Client: What surface of the target does the binder cover?

Consultant: It spans a helix, a strand and nearby loops of an HMA domain-containing protein from Microvirga. All structures and outcomes here are computed predictions, not assay measurements.

Client: The target sequence is: MNRFQADNLFRIPKMMCASCVAALTSALHALDGVAHVEANLMARTVRVVSRHYESALLRTLREAGFPAEPVLQPLG

The starting binder, a 92-residue minibinder, is: SPKLYRIAENRIPNILGPAAEEAFGKNPPSKKELIKALKAAIKLLEAIVKGKKVKSKAKRRIKRRLKKAYSRKYIKALIKHLKEILKELEKQ

Co-folded model of the target and the binder:
């Protein structure tokens, strides 16, 4: 069994309120294999821990009305 | 650097697809395996940016997926990001 798990960070300009957070979180959890969704409304970012490719998450968010931009994490 | 490994491990399966996903999900990749995979990922992304054709049917499918999901500007930034990771891994 594949045990792939990814941690992806997105900026979501349209995530402006708590109801937006609820809607996009629900859309992401509709995908099988989404373990964790962490929204930061002030930064308008969402962190997703899942078994999905980043491209699949982007498509899901766009279809739910929340076009997203992936964030490249800086090197330490 | 645990952060460096984590970033590379996360990015490579998103680019190279199921084979890398399965390999990395089974066991943490060695430094040598990460470097090899990073080089393969960079080469494929550069082929997208430069408009170069790829021989493999599997690689053409990956190329198509990436072009649909990401802008050219993002792919260029991703190449730069992966090259920085590669440089740091080769230093260690």
């Amino acid at each position: 069994m594949n045990r792939f798990q990814a941690d992806n960070l997105f900026r979501i300009p349209k995530m402006m309120c708590a109801s937006c957070v609820a809607a996009l979180t629900s859309a992401l959890h509709a995908l099988d294999g989404v373990a964790h969704v962490e929204a930061n409304l002030m930064a308008r970012t969402v962190r997703v821990v899942s078994r999905h490719y980043e491209s699949a998450l982007l498509r899901t968010l766009r279809e739910a009305g929340f076009p997203a931009e992936p964030v490249l994490q800086p090197l330490g | 650097s645990p952060k460096l490994y984590r970033i590379a491990e996360n990015r490579i399966p998103n680019i190279l697809g199921p084979a890398a996903e399965e390999a990395f999900g089974k066991n943490p990749p060695s430094k040598k395996e990460l470097i090899k995979a990073l080089k393969a990922a960079i080469k494929l992304l550069e082929a997208i940016v430069k408009g170069k054709k790829v021989k493999s049917k599997a690689k053409r499918r990956i190329k198509r997926r990436l072009k649909k999901a990401y802008s050219r500007k993002y792919i260029k930034a991703l190449i730069k990001h992966l090259k920085e990771i590669l440089k740091e891994l080769e230093k260690q």

What do the binder mutations Asn14→Phe, Ala77→Glu and Glu84→Leu do?

Consultant: The variant is predicted to bind worse, with no reliable placement. Phenylalanine cannot make Asn14's hydrogen bond to the backbone of target Glu54, though any of the mutations could be responsible.

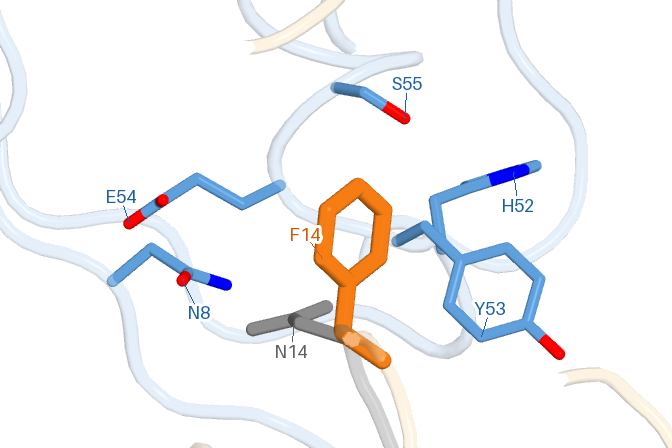
Asn14→Phe on the earlier pose near target Tyr53, Glu54 and Ser55, with the old side chain gray, the new orange and target residues blue. Only one of the repeated predictions is pictured each time, with dashes for its possible hydrogen bonds; a bond that most other predictions lack is treated as absent in the text.

Client: And Lys3→Arg, Tyr74→Leu and Leu78→Ala?

Consultant: The modelled interface deteriorates, and the pose becomes uncertain. Binder Tyr74 hydrogen-bonds to target Glu54 and rests on Pro70 and Leu72; leucine lacks both its hydroxyl and its ring, which may matter.

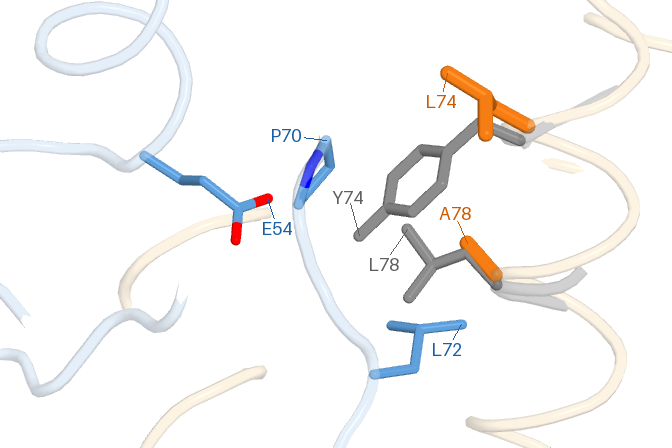
Tyr74→Leu and Leu78→Ala on the earlier pose, by target Glu54, Pro70 and Leu72.

Client: What about Asn10→Met, Lys63→Ala and Ile85→Leu?

Consultant: This variant comes out ahead in the prediction and becomes the parent sequence. The contacts don't show why. Met10 only grazes target Asp7, where asparagine hydrogen-bonded to the backbone; position 63 stays off the interface; and Leu85 covers target Leu75 as isoleucine did.

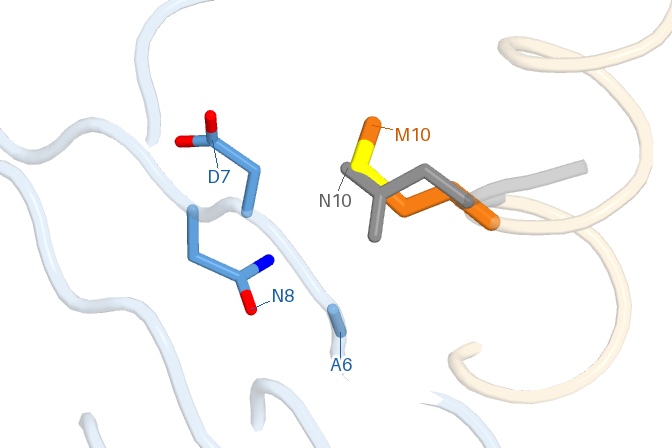
Asn10→Met beside target Ala6, Asp7 and Asn8.

Client: Leu4→Ser, Glu21→Met and Lys68→Tyr?

Consultant: Together they are predicted to impair binding. Ser4 loses the hydrophobic contact with target Leu75, and Met21 gives up hydrogen bonds to target Tyr53 and the Arg3 backbone. Tyr68 gains contacts with target Arg59 and Arg62, apparently too little to compensate.

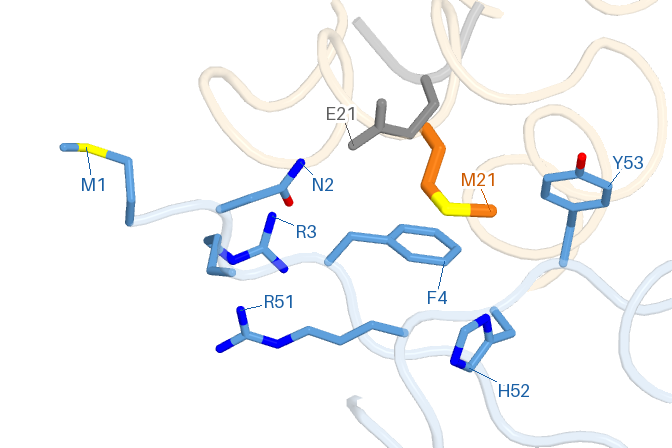
Glu21→Met near target Arg3, Phe4, His52 and Tyr53.

Client: What does Leu44→Ile do in helix 3?

Consultant: The modelled interface improves, so the mutation joins the parent sequence. Neither side chain holds a contact with the target, suggesting an indirect effect through the binder's own packing. Elsewhere, binder Asn14 gains a hydrogen bond to target Asn8.

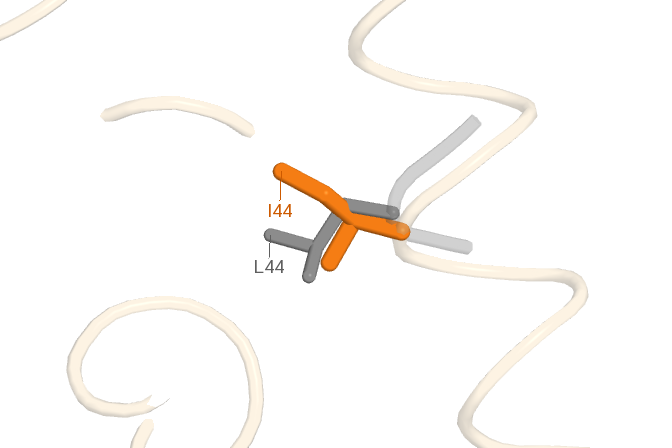
Leu44→Ile, with no target residue close enough to draw.

Client: Glu33→Asp, Tyr74→Gln and His81→Glu?

Consultant: The variant is predicted to bind far worse and has no dependable pose. Binder Tyr74 and His81 both lie on target Leu72, and flexible polar chains probably cover it less well than rings.

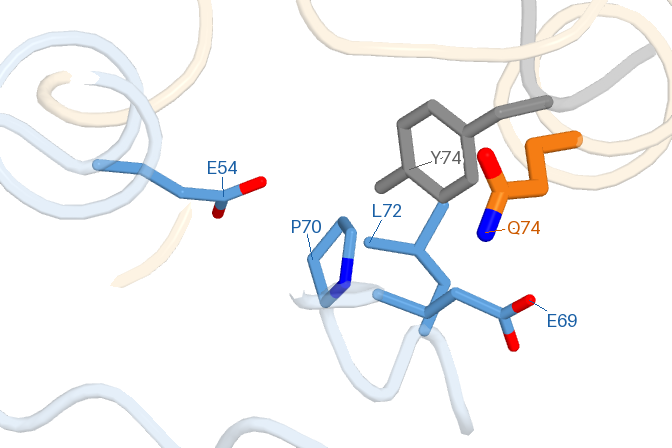
Tyr74→Gln near target Glu69, Pro70 and Leu72.

Client: How about Glu21→Asp, Ala69→Arg and Tyr74→Trp?

Consultant: These are predicted to diminish binding sharply, leaving the placement unresolved. Larger side chains may crowd target Ser55 at position 69, or Pro70 and Leu72 at position 74, while aspartate shortens the reach toward target Arg3.

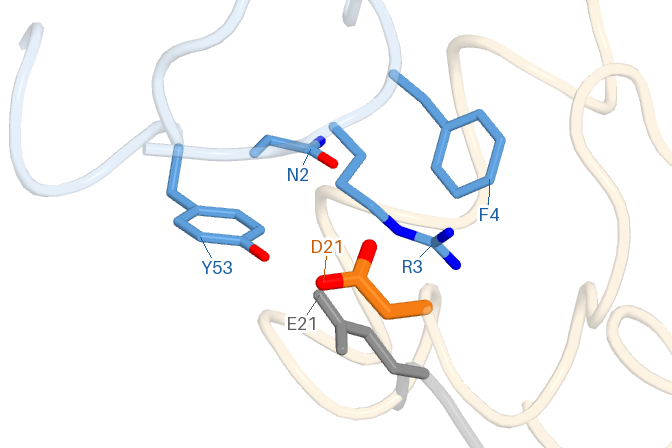
Glu21→Asp near target Arg3, Phe4 and Tyr53.

Client: Ala69→Ser, Ala77→Glu and Leu85→Ile?

Consultant: This variant comes out behind in the prediction. Ser69 merely brushes target Ser55, which alanine sat against, and binder Lys3 loses a hydrogen bond to the backbone of target Pro74. Contacts at positions 77 and 85 are unchanged.

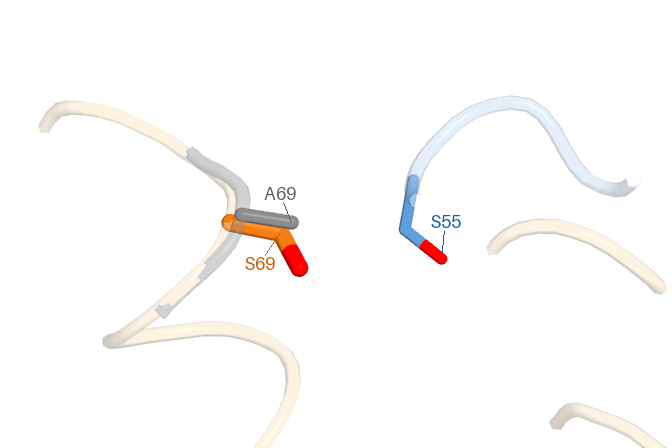
Ala69→Ser beside target Ser55.

Client: And Leu4→Met, Glu21→Pro and Leu85→Phe?

Consultant: The modelled interface deteriorates badly, with no trustworthy pose. Proline could distort binder helix 2 beside target Arg3, and the other mutations reshape the leucine pair touching target Leu75.

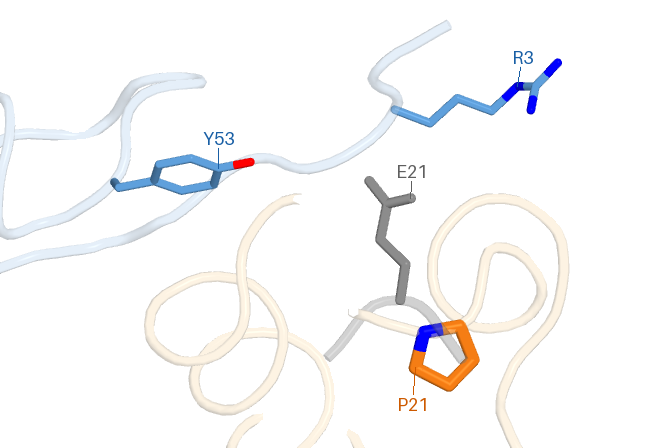
Glu21→Pro near target Arg3 and Tyr53.

Client: What happens with Gly25→Leu in helix 2?

Consultant: It is predicted to bind much worse. Glycine scarcely reaches target Arg3, whereas leucine settles on target Tyr53. However, binder Pro18 leaves that ring, and binder Lys3 and Asn14 each lose a hydrogen bond, perhaps outweighing the gains.

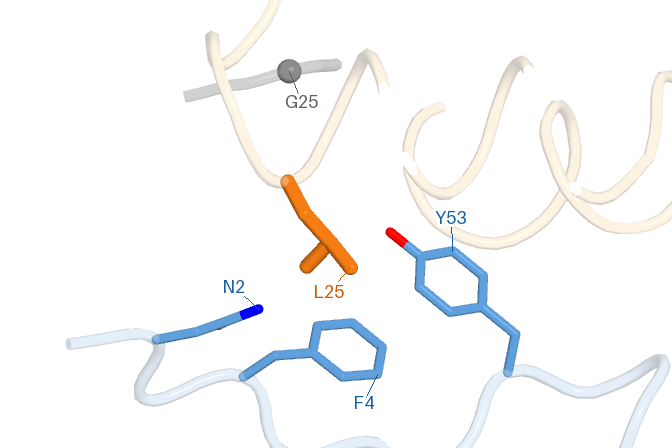
Gly25→Leu near target Asn2, Phe4 and Tyr53, with the old binder laid onto the new pose.

Client: Glu21→Met, Phe24→Gln and Ala69→Thr?

Consultant: The prediction puts this variant far behind. Met21 lets go of target Arg3, Thr69 loses target Ser55, and binder Tyr70 comes off target Leu58. Position 24 has no lasting target contact either way.

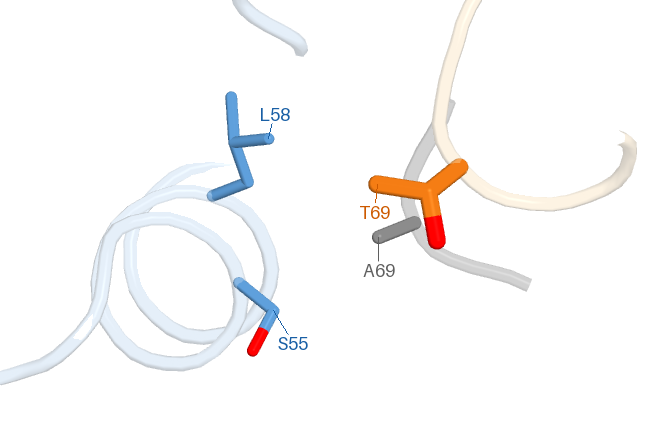
Ala69→Thr near target Ser55 and Leu58.

Client: What about Tyr5→Ser, Gly25→Leu and Lys91→Ser?

Consultant: This variant is predicted to bind far better and becomes the parent sequence. The pose shifts, and Leu25 lies against target Met1, Asn2 and Tyr53. Binder Arg6 and Glu9 meet target Phe4, and Glu9 forms a salt bridge with target Arg3.

Leucine alone was strongly unfavorable in the prediction, so one or both serines seem to matter, although neither holds a target contact. They may let the binder sit differently.

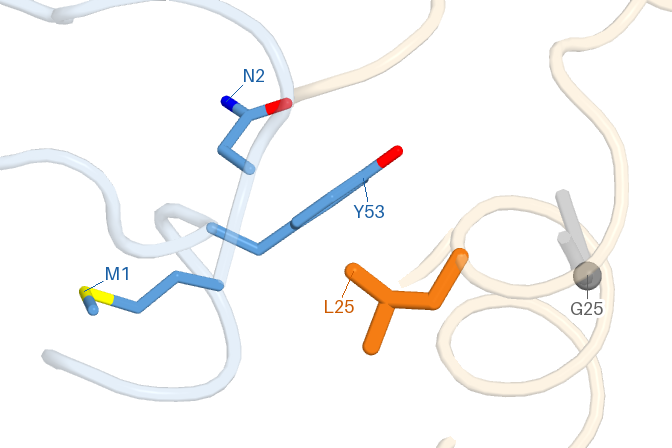
Gly25→Leu near target Met1, Asn2 and Tyr53, with the old binder laid onto the new pose.

Client: And Arg11→Lys in helix 1?

Consultant: It is predicted to impair binding greatly. Arginine forms a salt bridge with target Glu54, but lysine hardly reaches it, and binder Arg6 and Glu9 lose target Phe4. Charge alone seems insufficient; arginine's length and forked tip probably count.

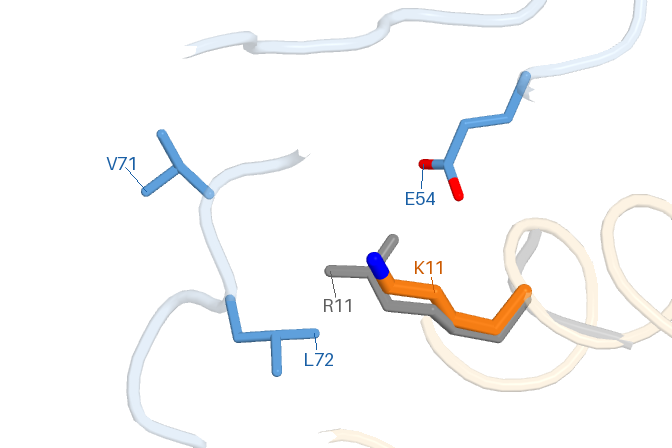
Arg11→Lys near target Glu54, Val71 and Leu72, with the old binder laid onto the new pose.

Client: Leu4→Lys, Arg6→Asn and Glu84→Met?

Consultant: The modelled interface deteriorates severely, and no clear pose emerges. Asparagine may be too short to replace Arg6 against target Phe4, but both other mutations alter the surroundings of target Leu75, so the cause is uncertain.

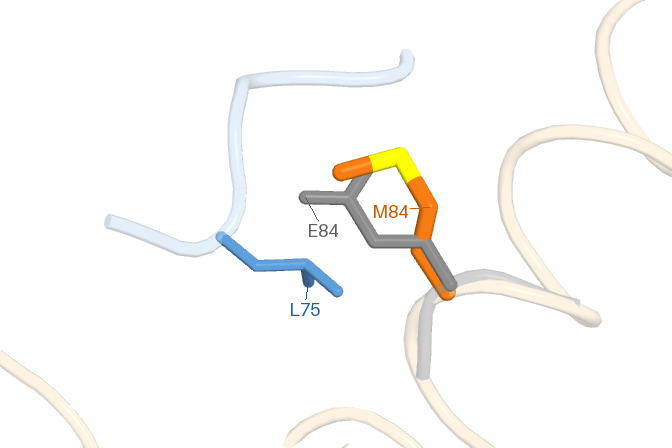
Glu84→Met on the earlier pose, beside target Leu75.

Client: Tyr74→Asp, Ala77→Ser and Leu78→Val?

Consultant: The variant falls far behind in the prediction, without a reliable placement. Binder Tyr74 now hydrogen-bonds to the backbone of target Pro70 and rests on Glu69 and Leu72. Aspartate could repel that glutamate, and valine offers Leu72 less surface than Leu78 does.

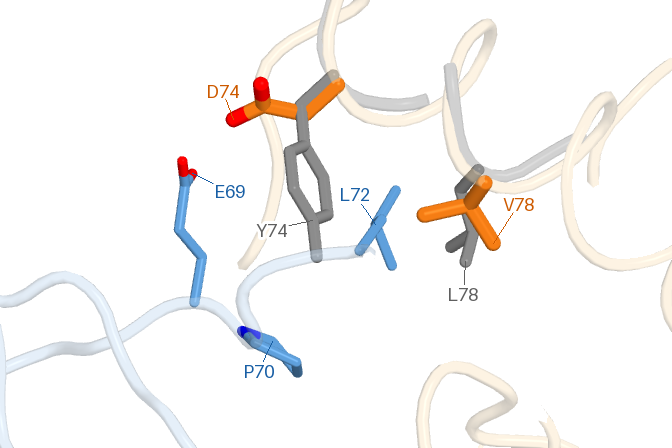
Tyr74→Asp and Leu78→Val on the earlier pose, near target Glu69, Pro70 and Leu72.

Client: How do Tyr74→Phe, Ala77→Arg and Leu85→Glu fare?

Consultant: They are predicted to diminish binding heavily, and the pose is again uncertain. Phenylalanine drops the hydroxyl that can bond to target Pro70, while the others bring charge beside target Leu72 and Leu75. Any could contribute.

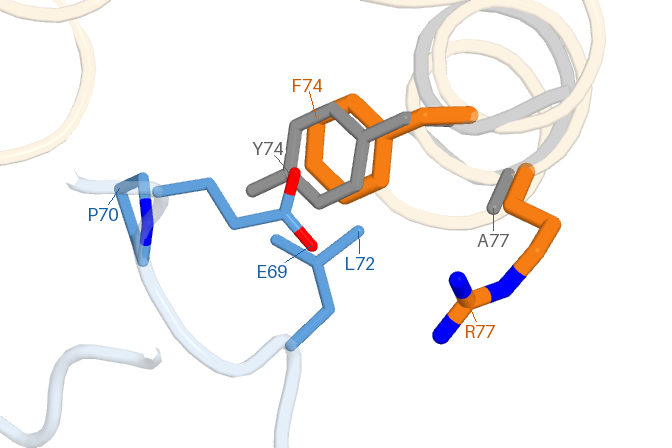
Tyr74→Phe and Ala77→Arg on the earlier pose, near target Glu69, Pro70 and Leu72.

Client: And Ala77→Tyr in helix 5?

Consultant: It is predicted to bind far worse, with no convincing pose. Alanine just skims target Leu72, so there may be too little room for a ring.

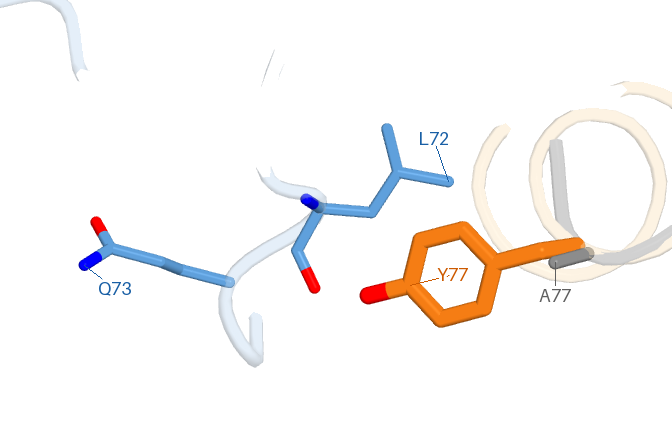
Ala77→Tyr on the earlier pose, near target Leu72 and Gln73.

Client: What does Arg11→Glu do?

Consultant: The modelled interface deteriorates sharply. The salt bridge to target Glu54 vanishes, as expected between like charges. The pose shifts, and binder Glu9 also loses its bridge to target Arg3. As with lysine, losing arginine seems to loosen much of helix 1.

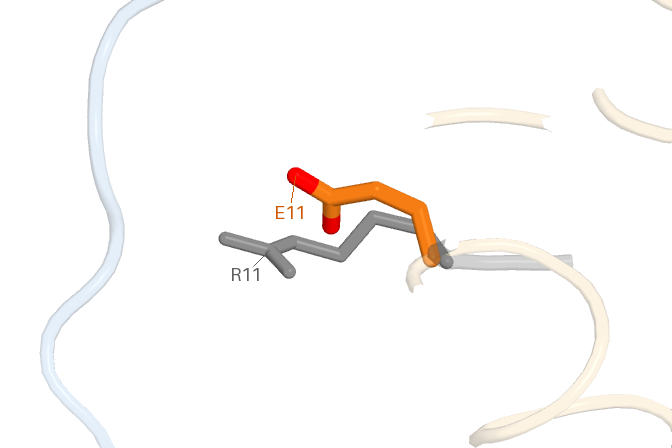
Arg11→Glu, with the old binder laid onto the new pose and no target residue close enough to draw.

Client: Which design is best overall?

Consultant: The parent sequence carrying Tyr5→Ser, Asn10→Met, Gly25→Leu, Leu44→Ile, Lys63→Ala, Ile85→Leu and Lys91→Ser. It is predicted to bind far better than the start, with a confidently modelled interface.

Its sequence is: SPKLSRIAEMRIPNILGPAAEEAFLKNPPSKKELIKALKAAIKILEAIVKGKKVKSKAKRRIARRLKKAYSRKYIKALIKHLKELLKELESQ

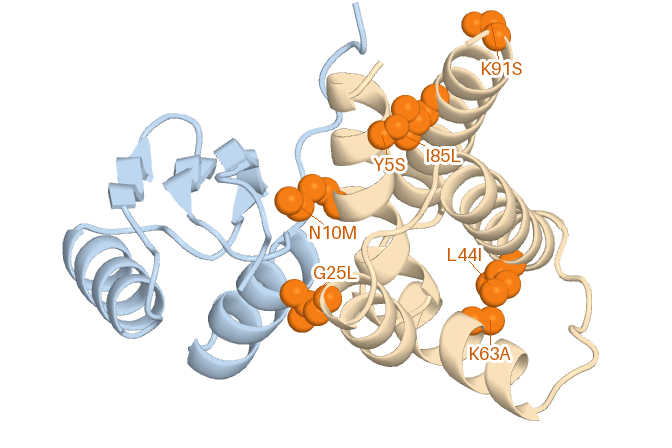
The final complex, with the target pale blue, the binder pale orange and side chains that differ from the start as orange spheres.

Client: So what does this target want from a binder?

Consultant: The predictions favor arginine at binder position 11, paired with target Glu54; neither lysine nor glutamate substitutes. Around it, Asn14 hydrogen-bonds to target Glu54 and Ser55, while binder Glu9 and Glu21 pair with target Arg3 and Arg59.

They also favor covering target Phe4 and Tyr53, as Met10 does, with Arg6 on the first ring and Leu25 on the second. Leu25 is favored only in the variant that also has Ser5 and Ser91.

On helix 5, they favor Tyr74 against target Glu69 and Pro70, a small residue at 77, and Leu78, His81 and Leu85 over target Leu72 and Leu75. Avoid a bulky ring at 77. Replacing Tyr74 or Ala69, or adding charge beside those target leucines, also looks unfavorable, though that evidence comes only from combined mutations.